# An antibody against the helical face of CbpM

A tryptophan sat at the heart of this site on the bacterial chaperone modulatory protein CbpM, sharing a helix with a phenylalanine and a glutamate. All structures and binding effects here were predicted by computation, and experiments might show otherwise.

Target: MLTIEDCIAMSDLTEEEVEAIAEHEHLPMMAALEMGWFLVQTPEGEERVRIMIADDIAAAEAREDYARAARLKRTLRRYVEAHNHIQQ

Starting antibody Fv: VH: EVQLVQSGAEVKKPGSSVKVSCKASGGRSSIKLISWVRQAPGQGLEWMGGIIAIRDTANYAQKFQGRVTITADESTSTAYMELSSLRSEDTAVYYCARLPPAGFSPFAGFDSWGQGTLVTVSS VL: NFMLTQPHSVSESPGKTVTISCTRSSGSIGDSPVYWYQQRPGSAPTTVIYRANLRLSGVPDRFSGSIDSSSNSASLTISGLKTEDEADYYCQSLDDSLNEAVFGGGTKLTVL

Structure prediction before any mutation:
């Protein structure tokens, strides 16, 4: 059977990106990966994922979790670089 | 918008083999999890087997064990299904189908289908 | 191993609601997700329901799937029925013990 590690390796998403989606949507990691996979198949979905990560940063800053906010900012930068056509 | 494009129709004699290809193109071209499904004229869908390309692991339906071989070449984004010892009952449309790499099943739950390849087995 | 049994055909008028059943012969229908495919004549199948709570792009929200543990069945429900919904419909699930995909026998939907 497939493990979460196998699924992440076969996807175009990183573990950190999947964690950010899971945090935003309050989903288990496999469900977040599934959602993220289907979203990043279109430019509109790629933008939705960017917004989710940005929202997570704002939420972490609002609760003064600056360590989490810093990790999410690195995740967002990598995500945007990998999907640079969504910066419009 | 991945598209799965299969090789063209074939006419085969009993006792021979057929190898059908399925190439992913467009969108995110990925051949990671592929199943093969056939449909005899006027009949329903029948799962033949599938492959987990990252593990080079194939599983086959019991009915086809020993006659079917499923392979994948990630460098060309192409999967193959070979069916040997053909009989007239093997006349069918053969479909490849892709699974998302994020799910609980490596062989059920398809998100994309190929256009189908008609294989006719006649003497 | 198990079988998935579907009615051979169903029919209903435009604008109405139809339900197509998919009954599992042994084990629990809830042990694995149930998927639904539509096949119009002369065409390859397309995926209509990937999971009960995940709709694929382009699938109208009038298509829905459900599970009924008491009858050991899954159902595809199509509301606001349209003539373009006329097709064959197949359910699918995984046999965990054999690691094989299992299809239902298919249901021909006629829109009168």
């Amino acid at each position: 059977m497939l493990t979460i590690e196998d699924c992440i390796a076969m996807s175009d998403l990183t573990e950190e990106e999947v964690e950010a989606i899971a945090e935003h949507e309050h989903l288990p990691m496999m469900a977040a990966l599934e959602m993220g996979w289907f979203l990043v198949q279109t430019p509109e979905g790629e933008e939705r994922v960017r917004i989710m990560i940005a929202d997570d940063i704002a939420a972490a800053e609002a609760r003064e979790d600056y360590a989490r906010a810093a990790r999410l900012k690195r995740t967002l930068r990598r995500y945007v670089e990998a999907h640079n056509h969504i910066q419009q | 918008e991945v598209q799965l494009v299969q090789s063209g129709a074939e006419v085969k004699k009993p006792g021979s083999s057929v190898k059908v290809s399925c190439k992913a193109s467009g969108g995110r071209s990925s051949i990671k999890l592929i199943s093969w499904v056939r449909q005899a004229p006027g009949q329903g869908l029948e799962w033949m087997g599938g492959i987990i390309a990252i593990r080079d692991t194939a599983n086959y339906a019991q009915k086809f064990q020993g006659r079917v071989t499923i392979t994948a070449d990630e460098s060309t984004s192409t999967a193959y299904m070979e069916l040997s010892s053909l009989r007239s009952e093997d006349t069918a449309v053969y479909y490849c189908a892709r699974l998302p790499p994020a799910g609980f099943s490596p062989f059920a739950g398809f998100d994309s289908w190929g256009q189908g390849t008609l294989v006719t087995v006649s003497s | 191993n198990f079988m998935l049994t579907q009615p051979h055909s169903v029919s209903e008028s435009p604008g109405k609601t139809v339900t197509i059943s998919c009954t599992r012969s042994s084990g629990s229908i809830g042990d694995s997700p149930v998927y639904w495919y539509q096949q119009r004549p002369g065409s390859a199948p397309t995926t209509v329901i990937y999971r009960a709570n995940l709709r694929l792009s382009g699938v109208p929200d009038r298509f829905s799937g459900s599970i009924d543990s008491s009858s050991n069945s899954a159902s595809l429900t199509i509301s606001g029925l349209k003539t373009e919904d006329e097709a064959d419909y197949y359910c699918q699930s995984l046999d965990d013990s054999l690691n094989e995909a299992v299809f239902g026998g298919g249901t021909k939907l006629t829109v009168l």

Numbering runs sequentially along each chain, rather than by an antibody convention. Each variant was built on the incumbent, the best design so far.

## The aromatic patch and the surface around M10

The first variant combined heavy-chain A53P+D56G+P100A with light-chain L54S. Heavy-chain P100 had rested on target W37 and F38, and light-chain L54 on target E34 and F38; the others had no stable contacts. The predicted grip loosened greatly. No reliable pose emerged, though shrinking both contacts around F38 was a plausible cause.

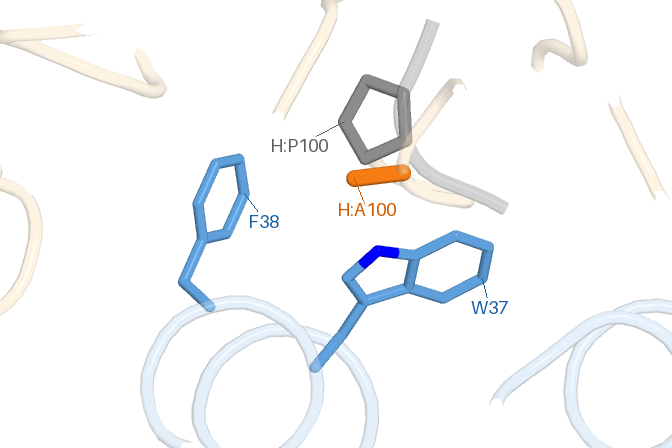
Heavy-chain P100A beside target W37 and F38, with the old side chain gray, the new one orange and target residues blue. In every panel, a dashed line is a polar contact in that particular model; the discussion ignores those that don't recur across predictions.

Next came heavy-chain L33A+A58T+G103A with light-chain A52N. Heavy-chain L33 had lain against target L2 and M10, heavy-chain G103 had grazed target L2, C7 and M30, and the others lacked steady partners. Introducing these gave looser predicted binding. The pose was uncertain, leaving lost leucine packing only a suspect.

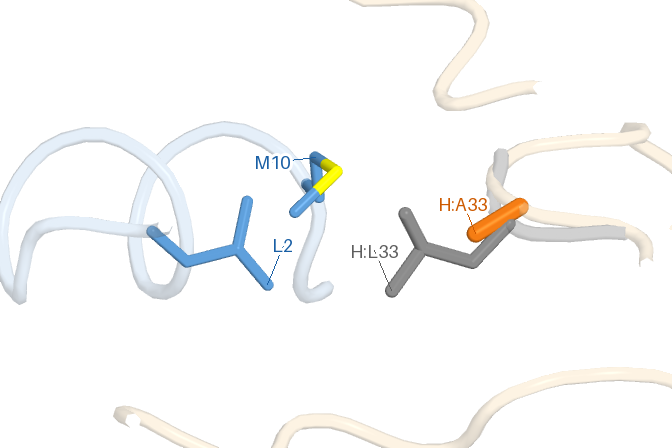
Heavy-chain L33A, overlaid on the earlier pose, with target L2 and M10.

Heavy-chain G103A was then paired with light-chain L94Y, whose leucine had brushed target M1. The short version: likely worse binding. Both mutations added bulk, but no dependable structure showed whether that mattered.

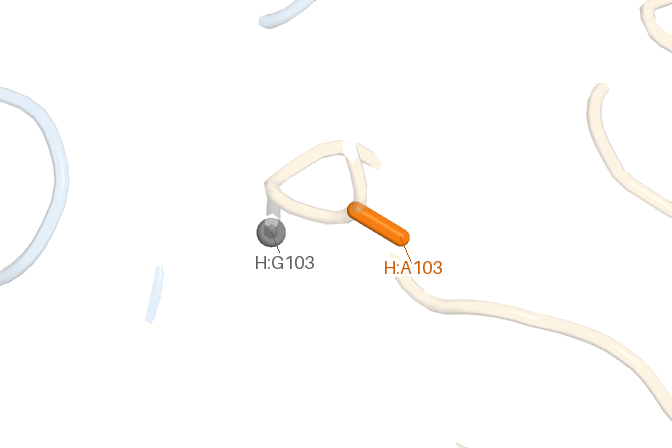
Heavy-chain G103A, with no target residue near enough to draw.

Heavy-chain R28M+P100I replaced an arginine hydrogen-bonded to target H83 and the proline on the aromatic pair. Against the incumbent, this variant was predicted to bind more weakly. It could not be placed confidently; methionine's inability to keep that hydrogen bond may have contributed.

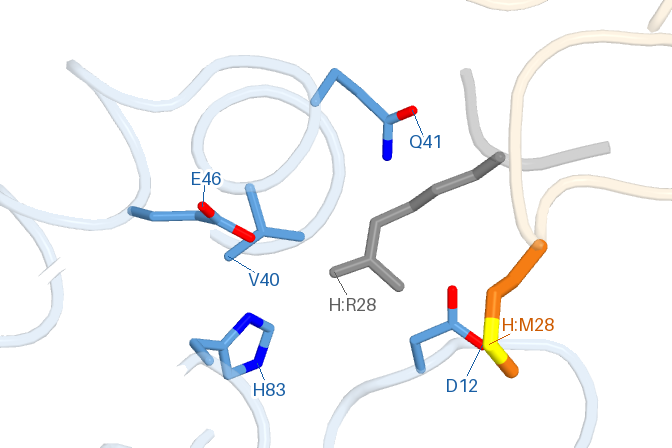
Heavy-chain R28M, overlaid on the earlier pose, near target D12, Q41 and H83.

Heavy-chain K32S shortened a lysine lying against target M10. It yielded a binder predicted to equal the incumbent, and was not kept. Serine still reached M10, suggesting that length was unnecessary there, although heavy-chain F104 left target M30.

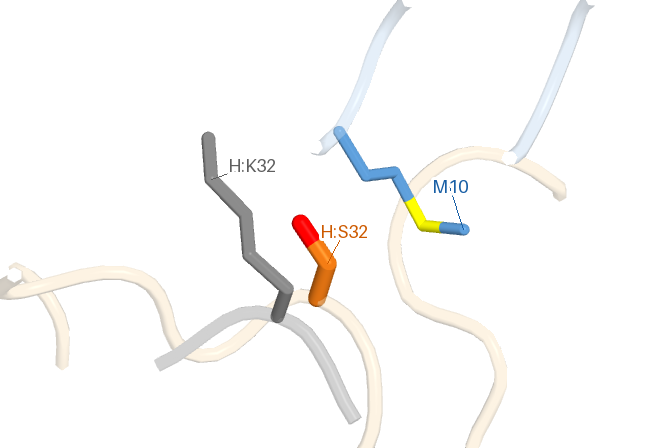
Heavy-chain K32S beside target M10.

## The base of CDR-H3 and the adjoining light chain

Heavy-chain R98K+P106S+D111S came with light-chain L54I. The three heavy-chain residues had touched target W37, L2 and F38 respectively, and the leucine target E34 and F38. The modelled grip loosened. With no trustworthy pose, the cause remained unresolved.

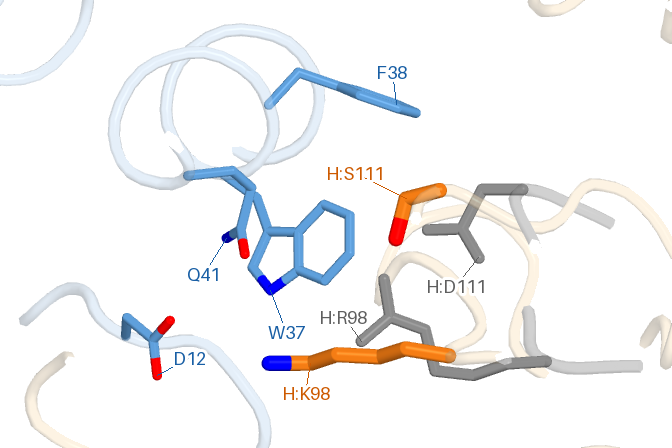
Heavy-chain R98K+D111S with target D12, W37, F38 and Q41.

Heavy-chain D111A alone changed the aspartate against target F38. With it came tighter predicted binding, and it became the incumbent. Alanine met both target W37 and F38, and light-chain Y50 gained a hydrogen bond to target E34, while heavy-chain F104 left target M30. Burying a carboxylate against aromatic rings costs hydration, and a methyl group probably avoided that penalty.

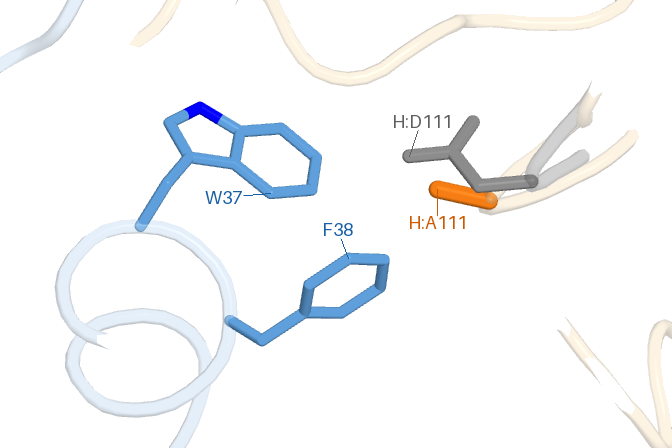
Heavy-chain D111A beside target W37 and F38.

Heavy-chain L99A+P100V altered a leucine skimming target W37 and the proline on target W37 and F38. In short, binding was likely unchanged, and the incumbent stayed. Valine kept both aromatic contacts and reached target E34, whose hydrogen bond passed from light-chain Y50 to light-chain Y35. This looked like an even exchange.

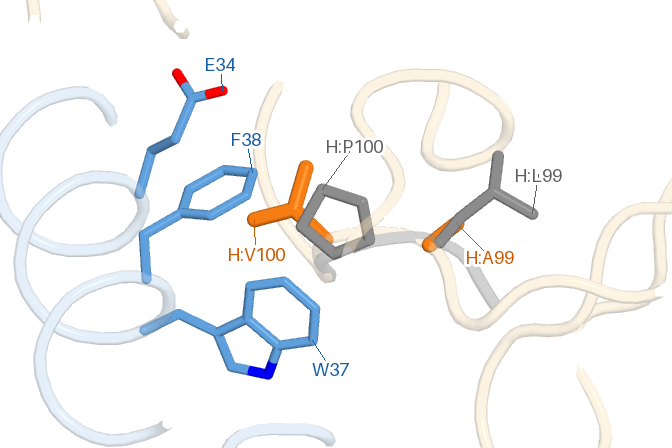
Heavy-chain L99A+P100V with target E34, W37 and F38.

Light-chain L56P+L94G replaced one leucine on target F38 and another now without a steady partner. Versus the incumbent, the variant was predicted to bind tighter, and both mutations were carried forward. Proline stayed on F38, heavy-chain P100 and P101 reached target E34 and C7 respectively, and light-chain Y35 took over the E34 hydrogen bond. The interface may have settled more snugly, but similar shifts in the previous variant had brought no gain.

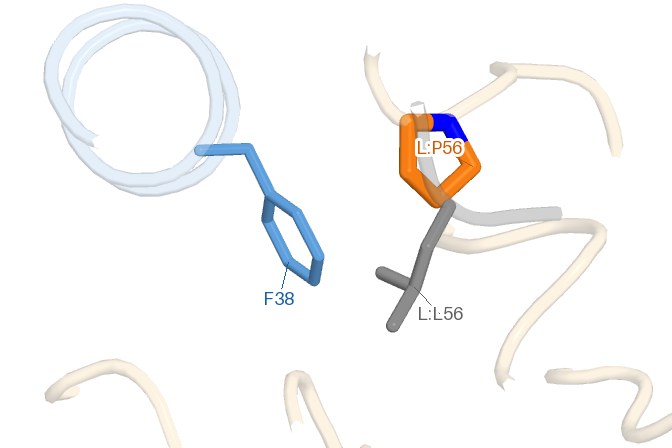
Light-chain L56P beside target F38.

## The tip of CDR-H3 and the polar rim

Heavy-chain A102G+G103A moved a methyl group one position along the loop. Both residues had grazed target C7 and M30, and the glycine also target M1 and L2. The swap yielded a looser predicted binder. The new glycine lightly reached target L33 and E34 as well, while the new alanine brushed only E34. Such faint contacts explained little; the loop's shape may have changed.

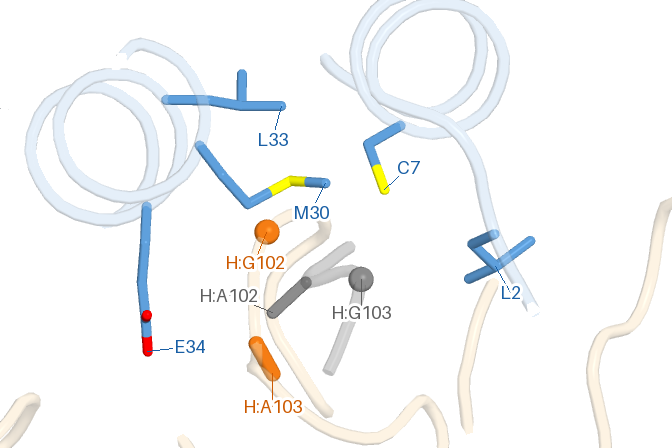
Heavy-chain A102G+G103A with target L2, C7, M30, L33 and E34.

Heavy-chain S30N+F110L was combined with light-chain L54E+A101G. The phenylalanine had skimmed target F38, the leucine now rested on target M35, and the others lacked stable contacts. The computed grip loosened sharply. Asparagine gained a hydrogen bond to target D12, but heavy-chain L110 made no steady contact and glutamate scarcely reached M35. Putting an acid on a hydrophobic spot near target E34 was one likely cost.

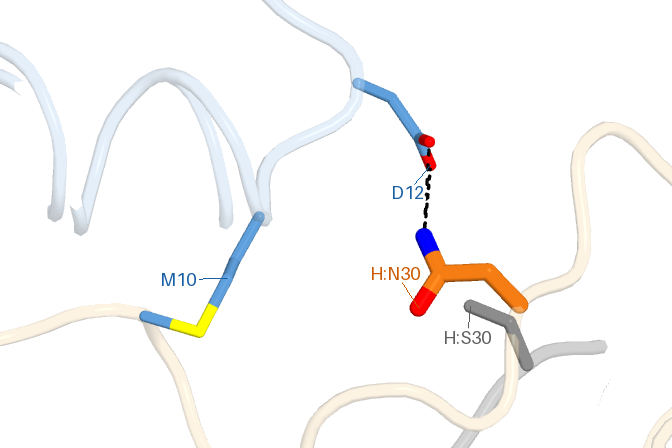
Heavy-chain S30N with target M10 and D12.

Heavy-chain R98L+P100S+G103A+P106T reworked CDR-H3. Its arginine had leaned on target W37 and hydrogen-bonded to target Q41, and its first proline had covered target E34, W37 and F38. The other two had made only glancing contacts, including target L2. Introducing the set gave tighter predicted binding and a new incumbent.

Leucine and serine both kept contact with W37, and the serine hydrogen-bonded to E34. Heavy-chain F104 settled onto target L2 and C7, and heavy-chain K32 formed a salt bridge with target D12, while heavy-chain P101 left C7. A hydroxyl beside the glutamate and an uncharged group on the indole made chemical sense, but no single mutation could be credited. Heavy-chain G103A, present in earlier losing variants, was at least tolerated here.

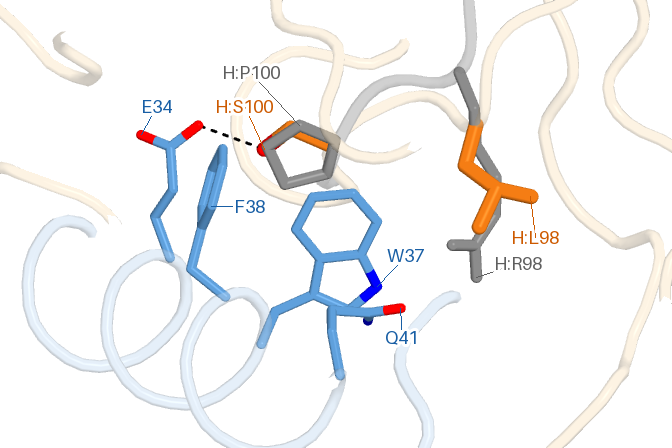
Heavy-chain R98L+P100S with target E34, W37, F38 and Q41.

## The acidic residues and their hydrophobic neighbours

Heavy-chain R28K+L33D+L99T came with light-chain R51T. Heavy-chain R28 had bridged to target D12, touched target H83 and hydrogen-bonded to the backbone of target A82. The leucines had met target M10 and, faintly, W37. Light-chain R51 had paired with target E34 while lying over target M30 and A31. The short version: likely much worse binding. No pose was convincing, but disturbing both salt bridges while putting a charge against methionine could account for the loss.

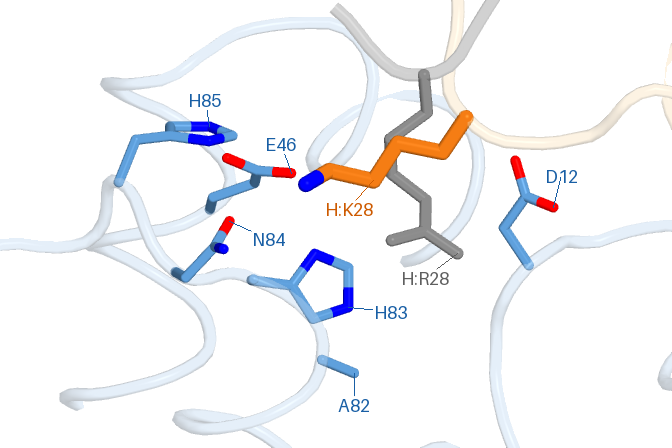
Heavy-chain R28K near target D12, E46, A82 and H83.

Heavy-chain A111D with light-chain A52N+P56L+G94L restored three starting residues and added an asparagine. Heavy-chain A111 had touched target W37 and F38, and light-chain P56 target F38; the others had no lasting contacts. Against the incumbent, predicted binding was far weaker. The aromatic contacts survived, but heavy-chain K32 lost its salt bridge and light-chain T47 left F38. The result fitted a penalty for returning the acid to the aromatic patch, without isolating it.

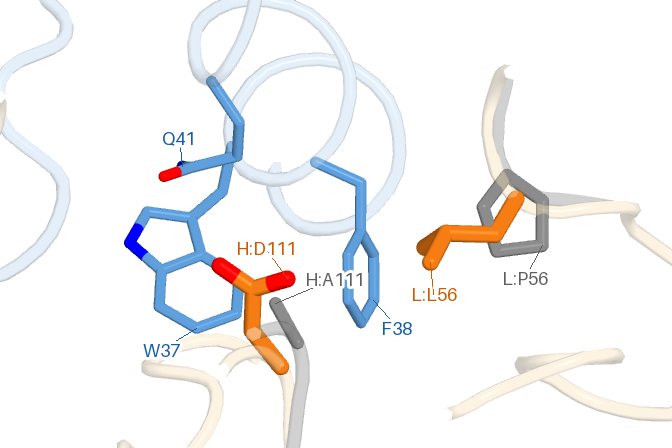
Heavy-chain A111D and light-chain P56L with target W37, F38 and Q41.

Heavy-chain L33A+S100V changed the leucine on target M10 and the serine engaging target E34 and W37. The pair yielded a looser predicted binder. Alanine lost M10, as did heavy-chain P101, and the heavy-chain K32 salt bridge broke. Valine covered target E34, W37 and F38 without the hydrogen bond. Since valine had been tolerated earlier, trimming the leucine seemed a likely cost, though losing the hydroxyl may also have mattered.

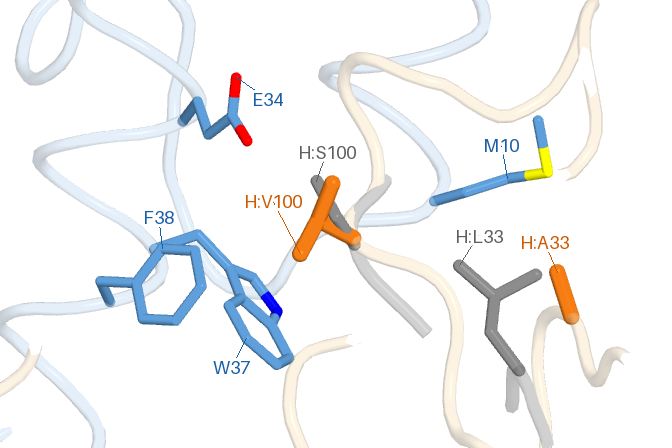
Heavy-chain L33A+S100V with target M10, E34, W37 and F38.

Heavy-chain T106P replaced a threonine with no steady target contact. The predicted grip loosened. Proline made no stable contact either, but heavy-chain F104 came away from target M10, suggesting that the ring constrained how the loop presented its phenylalanine.

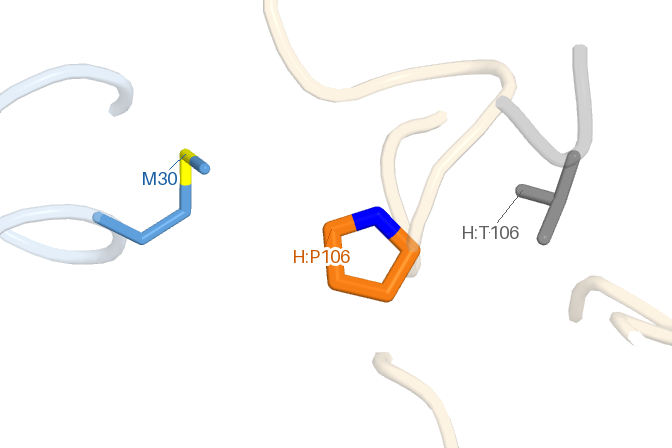
Heavy-chain T106P near target M30, with the old binder overlaid on the new pose.

## The whole interface

The best design carried heavy-chain R98L+P100S+G103A+P106T+D111A and light-chain L56P+L94G. It was predicted to bind far better than the start, with a confidently modelled interface.

Final design: VH: EVQLVQSGAEVKKPGSSVKVSCKASGGRSSIKLISWVRQAPGQGLEWMGGIIAIRDTANYAQKFQGRVTITADESTSTAYMELSSLRSEDTAVYYCALLSPAAFSTFAGFASWGQGTLVTVSS VL: NFMLTQPHSVSESPGKTVTISCTRSSGSIGDSPVYWYQQRPGSAPTTVIYRANLRPSGVPDRFSGSIDSSSNSASLTISGLKTEDEADYYCQSGDDSLNEAVFGGGTKLTVL

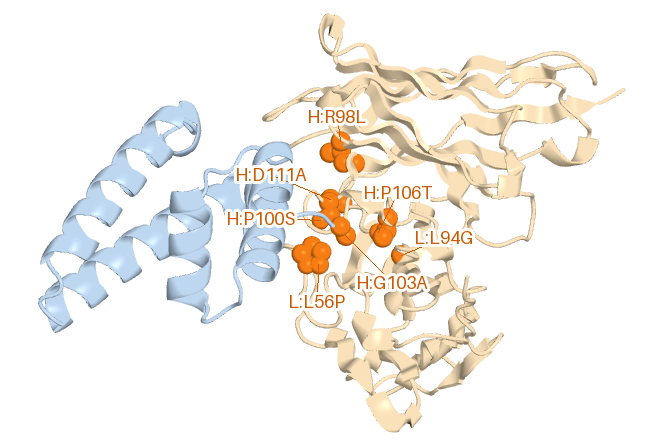
The final complex, with the target pale blue, the binder pale orange and side chains that differ from the start as orange spheres.

The predictions favored uncharged cover for target W37 and F38: alanine at heavy-chain 111 most clearly, alongside heavy-chain L98 and P101 and light-chain Y50 and P56. Target E34 took hydroxyls from heavy-chain S100 and light-chain Y35, and a positive charge from light-chain R51. Target D12 paired with the basic heavy-chain R28 and K32.

Hydrophobic side chains suited the methionines, with heavy-chain L33 and F104 on target M10 and light-chain L54 on target M35. The predictions argued against aspartate at heavy-chain 111 and proline at heavy-chain 106. More tentatively, since the evidence came from combined mutations, they disfavored small or acidic replacements for heavy-chain L33 and light-chain L54.